Client: This site on a YlxR family protein from Anthocerotibacteraceae is crowded with arginines and lysines, with hydrophobic side chains between them. How does a minibinder satisfy both?

The target: MTQAPHVAENLRICLACRRKSGRDEFWRVVRVWPSHEVQLDQGMGRSAYLCPNASCLKQAQRKDRLAKVLKARVPPEVYAALWTRLQVKGQGTSAQVDRRRTDEISTNL

The starting binder, 74 residues long: QPKKILVDETDYYSLYAYEEDGSIYFEINYSDGDSNWYYIDLEDIPKNMSKEEFIDMFDEDTYKYFITFLKKLQ

Consultant: It starts with its fourth strand against the target, Tyr39 pairing backbones with target Ser47, while its Asp41 and Asp59 form salt bridges. All structures and binding changes here are computed, not measured. Each round modifies the best design so far, the reference.

Client: Say we put Y38M and E53Q into the binder. Predicted gain, loss, or no real change?

Consultant: Loss. Binder Tyr38 rests against target Arg46, while Glu53 only grazes target Trp33. The variant has no reliable placement. Losing an aromatic face beside arginine may matter, but the substitutions are not separated.

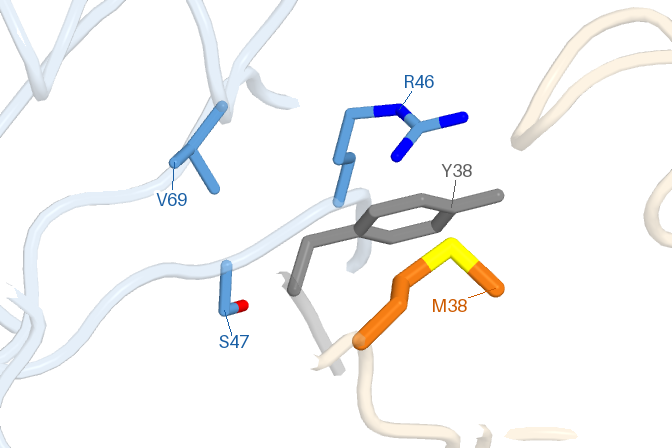
Y38M near target Arg46, Ser47 and Val69, with the old side chain gray, the new one orange and target residues blue. Here and below, any dashes link polar atoms that lie close in one sampled model; the text follows the consensus of the predictions, so the two can differ.

Client: Rate D21A: helps, hurts, or neutral?

Consultant: Neutral, as predicted. This loop position trades target Asn10 for Glu9, the binder shifts, and its Glu20 gains a salt bridge to target Lys20. The aspartate seems dispensable, but the reference stays.

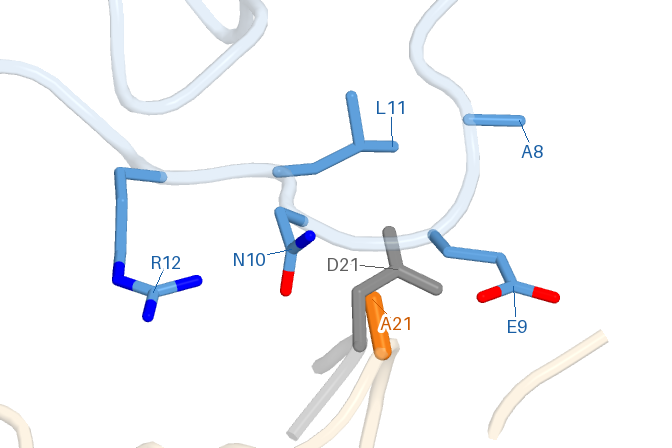
D21A beside target Glu9 and Asn10.

Client: Is it true that E20K with Y39A would leave binding unaffected?

Consultant: No, predicted binding drops, with no dependable pose. Binder Tyr39 lies against target Arg12 and Tyr49 and hydrogen-bonds to the Ile13 backbone; alanine has no ring or hydroxyl to offer. Binder Glu20 only brushes target Leu11 and Arg12, though lysine there could add repulsion.

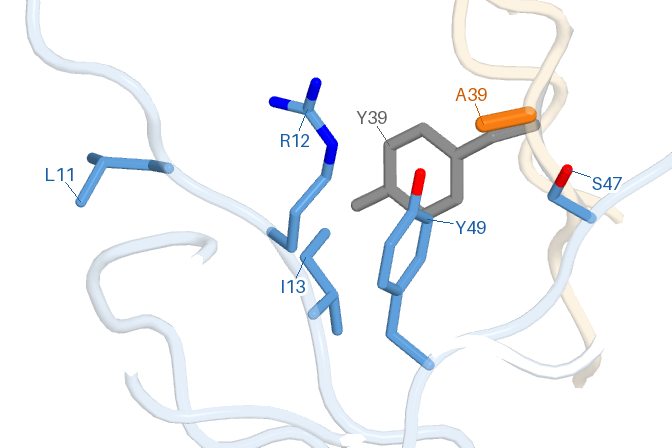
Y39A among target Arg12, Ile13, Ser47 and Tyr49.

Client: Suppose we introduce N36W and Y39W. Gain, loss, or no real change?

Consultant: A large predicted loss, again without a trustworthy pose. Binder Asn36 hydrogen-bonds to target Arg65, and Tyr39 fits against target Arg12 and Tyr49. Tryptophan may be too bulky at either position, and it lacks tyrosine's hydroxyl.

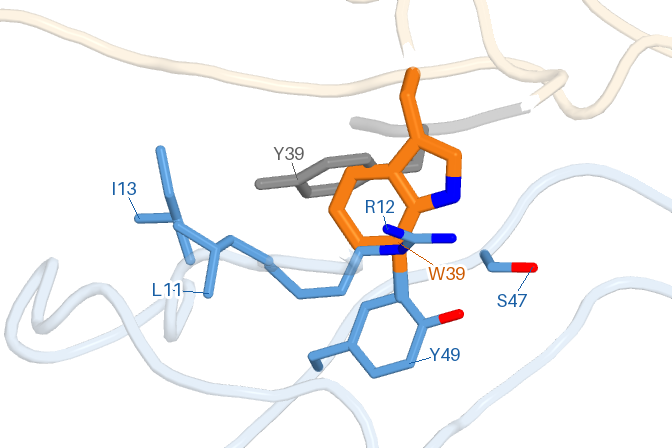
Y39W among target Arg12, Ile13, Ser47 and Tyr49.

Client: How would you rate D56Q?

Consultant: It helps in the model and becomes the reference. In the first helix, aspartate hydrogen-bonds to target Trp33; the longer, neutral glutamine lies against that residue instead, keeping the backbone bond to target His36. The binder shifts, adding salt bridges from its Glu20 to target Lys20 and its Asp61 to target Lys71, which may explain the gain.

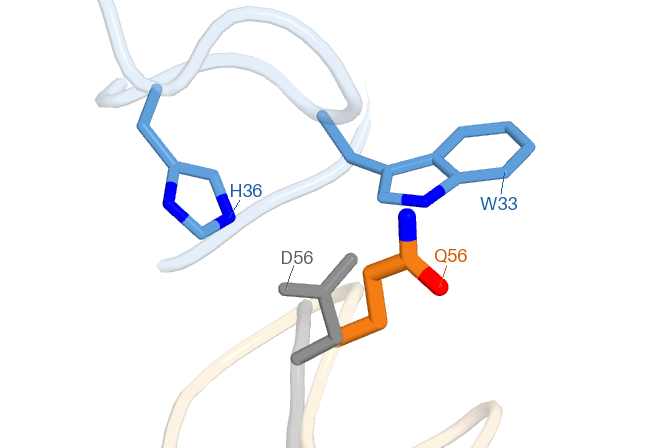
D56Q beside target Trp33 and His36.

Client: Would M57I with F69Y leave binding unaffected?

Consultant: No, predicted binding rises greatly, and both enter the reference. Binder Ile57 touches target Trp33 and Met44 as methionine does, and its stiffer, branched shape may suit that hydrophobic patch. Binder position 69 has no lasting contact either way. Binder Asp59 gains a salt bridge to target Arg31, but neither substitution can take sole credit.

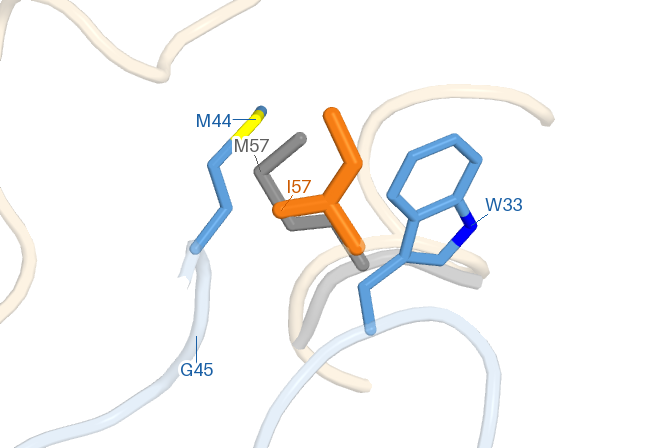
M57I against target Trp33, Met44 and Gly45.

Client: Say we make D44S and I57V. Gain, loss, or no real change?

Consultant: A large computed loss. Binder Ser44 scarcely reaches target Met44, which aspartate touches. Val57 keeps target Trp33 and Met44 with a carbon less, and binder Ile40 loses target Arg46. Shortening both side chains plausibly loosens the fit.

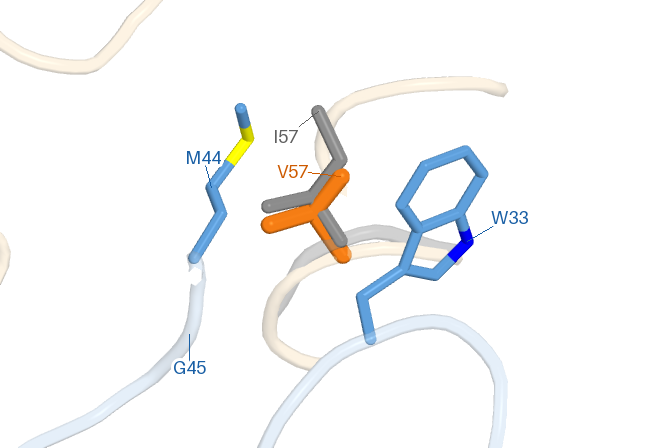
I57V against target Trp33, Met44 and Gly45.

Client: Rate S23D: helps, hurts, or neutral?

Consultant: It hurts the prediction. Serine only skims target Arg12, whereas aspartate forms a salt bridge with it and a hydrogen bond to target Asn10. However, binder Asp21 loses Asn10, and binder Trp37 loses target Cys14 and its bond to the Ile13 backbone. Those losses may outweigh the new contacts.

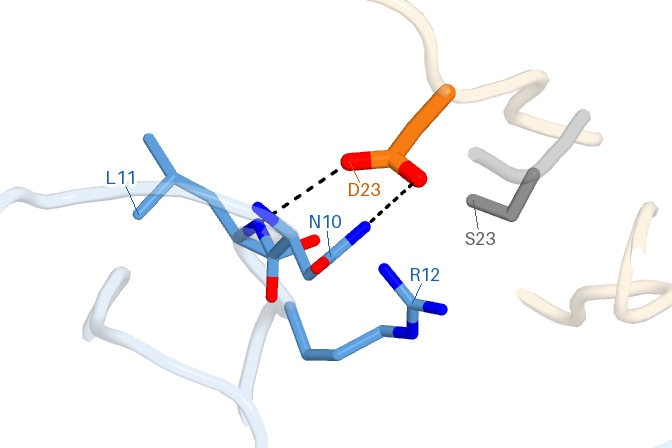
S23D near target Asn10, Leu11 and Arg12.

Client: Is it true that W37P would make no difference?

Consultant: No, modelled binding drops. Binder Trp37 covers target Ile13, Cys14, Leu15 and Arg18 and bonds to the Ile13 backbone; proline retains only Leu15. Proline also lacks a backbone NH and probably distorts the fourth strand.

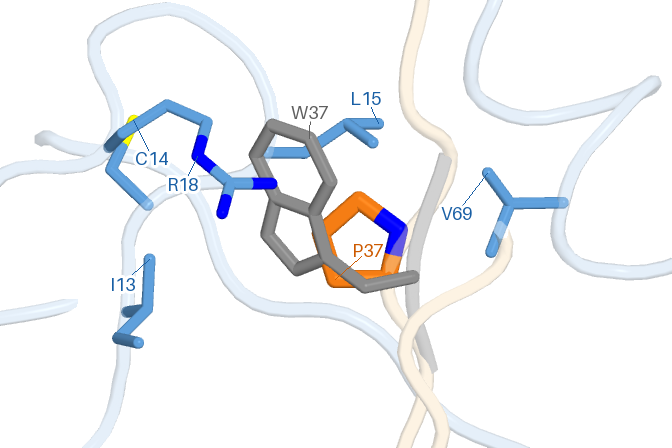
W37P facing target Ile13, Cys14, Leu15 and Arg18.

Client: With S31K, gain, loss, or no real change?

Consultant: No real change is predicted, so the reference stands. Neither residue in this binder loop holds on to the target, so the added positive charge is probably too distant to matter.

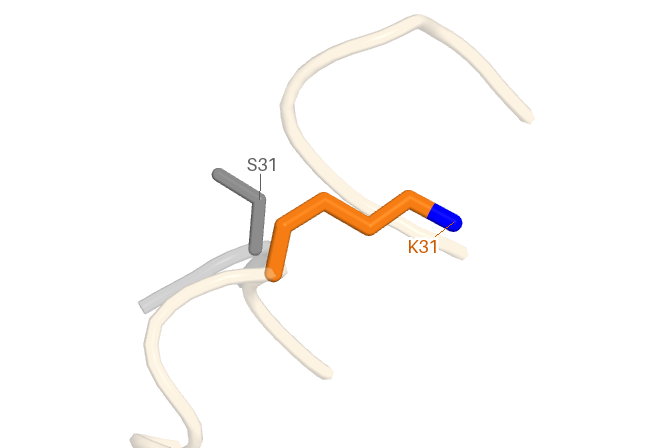
S31K, with no target residue close enough to show.

Client: Do E20D and S23V help, hurt, or do neither?

Consultant: They hurt the prediction badly. Binder Glu20 reaches target Leu11 and Lys20; the shorter aspartate keeps neither, despite its identical charge. Val23 leans on target Arg12 more than serine does, but the binder shifts and its Trp37 loses target Cys14 and the Ile13 backbone bond. Either substitution could be responsible.

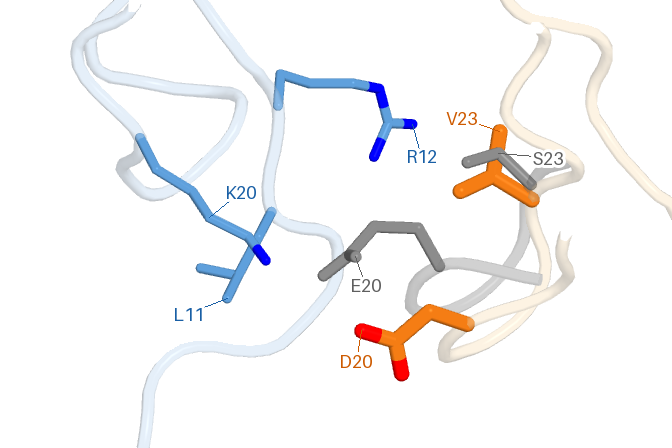
E20D and S23V near target Leu11, Arg12 and Lys20.

Client: Would Y25D with W37I leave binding unaffected?

Consultant: No, predicted binding rises, and this becomes the reference. Binder Asp25 gives up tyrosine's contact with target Ile13. Ile37 keeps target Ile13 and Leu15 but drops tryptophan's other contacts, while binder Tyr30 gains target Lys68. Isoleucine favors strands and extra negative charge may suit this basic target, though the contacts alone do not explain the gain.

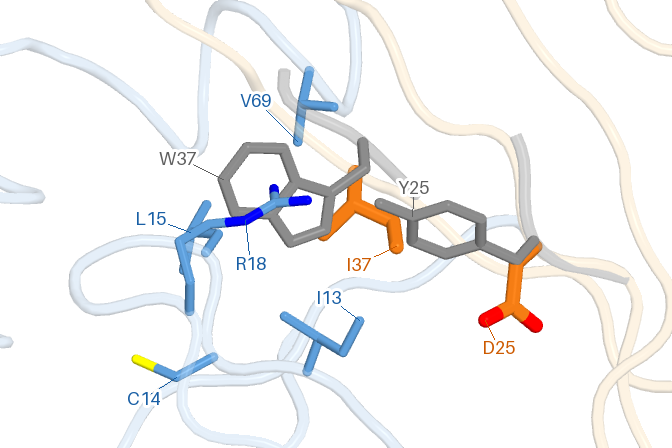
W37I and Y25D near target Ile13, Leu15 and Arg18.

Client: Say we put S23D into this reference. Gain, loss, or no real change?

Consultant: A predicted loss again. Aspartate turns serine's glancing contact with target Arg12 into a salt bridge, and binder Asp21 gains target Glu9. The contacts offer no clear cause, and Trp37 is no longer there to be disturbed, so that earlier explanation is at best incomplete.

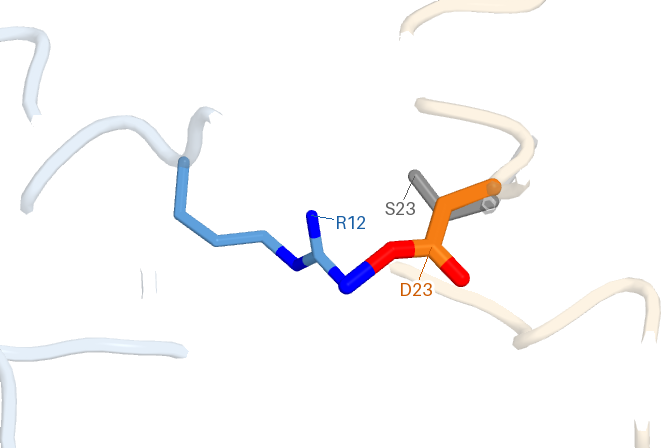
S23D beside target Arg12.

Client: How do L15V and L42K rate?

Consultant: Neutral in the model, and neither is kept. These binder positions, in a strand and a loop, make no persistent target contact before or after.

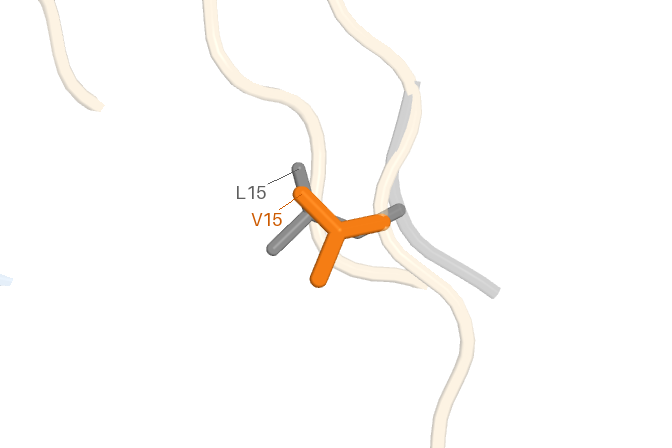
L15V, with no target residue in range.

Client: Is it true that N48D would leave binding as it is?

Consultant: No, predicted binding drops. Neither side chain in this binder loop engages the target, yet the binder adopts a different pose. Contacts do not explain it, but added negative charge is evidently no automatic benefit.

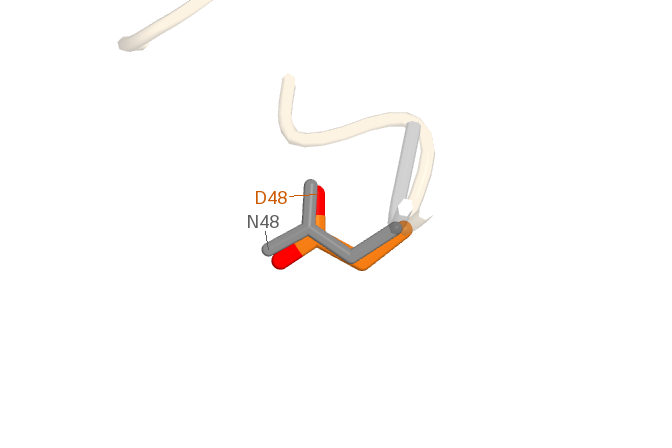
N48D, with the old binder laid onto the new pose and no target residue nearby.

Client: Suppose we make T62W. Gain, loss, or no real change?

Consultant: A large predicted loss. Binder Thr62, in the second helix, hydrogen-bonds to target Arg46. Tryptophan removes the hydroxyl and probably crowds the spot; no convincing pose emerges.

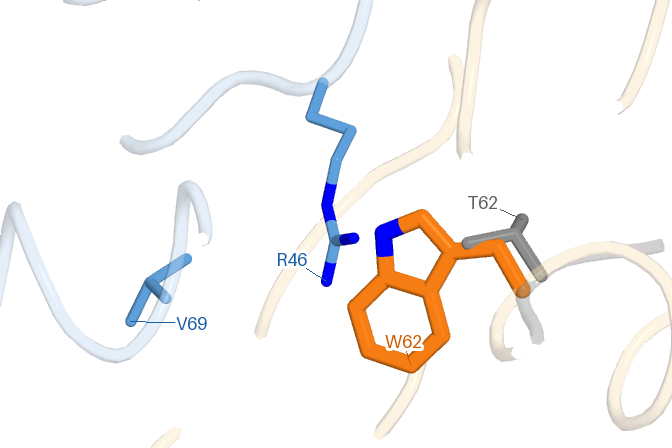
T62W near target Arg46 and Val69.

Client: Rate I45L with T62S: helps, hurts, or neutral?

Consultant: It hurts the prediction greatly. Binder Ser62 has a hydroxyl, yet loses the bond to target Arg46, so threonine's methyl may hold that group in place. Binder position 45 stays off the target, but leucine there could disturb the fold.

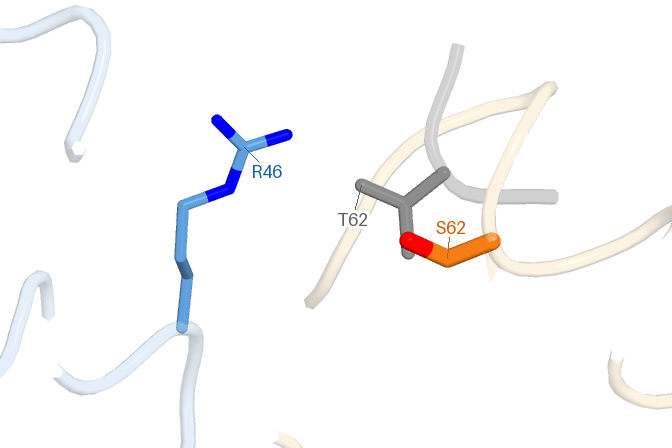
T62S beside target Arg46.

Client: Would Y12D with A17V leave binding unaffected?

Consultant: Yes, essentially unaffected in the model, so the reference stays. Neither binder position has a stable target contact, with old or new side chains.

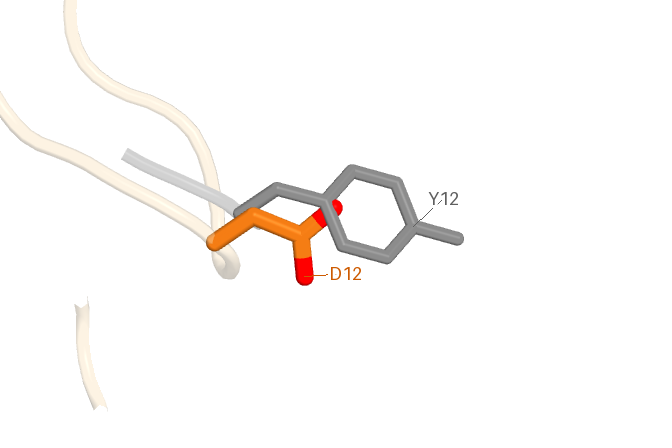
Y12D, with no target residue near enough to draw.

Client: Say we introduce I37T and F58N. Gain, loss, or no real change?

Consultant: A large predicted loss, with a different pose. Binder Ile37 sits on target Ile13 and Leu15, and Phe58 on target Gly45 and Arg46. Thr37 instead pairs backbones with target Ser47 and touches Val69, while Asn58 bonds to target Arg18. Making both positions polar probably removes the packing that locates the binder.

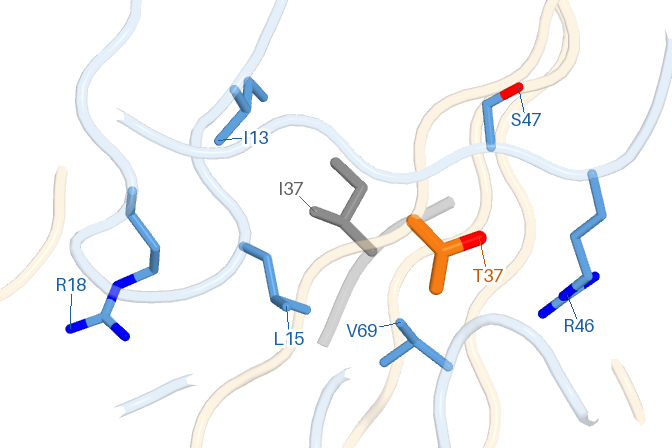
I37T amid target Ile13, Leu15, Arg18, Arg46, Ser47 and Val69.

Client: Which design comes out best?

Consultant: The one carrying Y25D, W37I, D56Q, M57I and F69Y. It has a confidently modelled interface and is predicted to bind far better than the start.

Its sequence: QPKKILVDETDYYSLYAYEEDGSIDFEINYSDGDSNIYYIDLEDIPKNMSKEEFIQIFDEDTYKYFITYLKKLQ

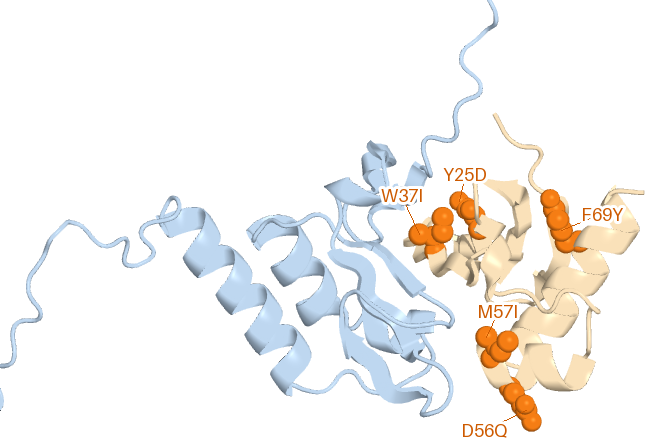
The final complex, with the target pale blue, the binder pale orange and side chains that differ from the start as orange spheres.

Client: So what does this target want from a binder?

Consultant: The predictions favor a fourth strand with Ile37 on target Ile13 and Leu15, Tyr38 on target Arg46, and Tyr39 against target Arg12 and Tyr49. In the helices, they favor neutral Gln56, hydrophobic Ile57 on target Trp33 and Met44, and Phe58 and Thr62 around target Arg46. Acidic side chains complete the fit: binder Glu20 reaches target Lys20, Asp41 reaches Arg12 and Arg28, Asp59 reaches Arg31 and Arg46, and Asp61 reaches Lys71.

On the binder, they disfavor proline at 37, tryptophan at 62, and aspartate at 23 or 48. With less certainty, since these substitutions come in pairs, they also disfavor replacing Tyr38 or Tyr39, shortening Glu20, Ile57 or Thr62, and making 37 and 58 polar. Even on so basic a surface, a new salt bridge does not guarantee better predicted binding.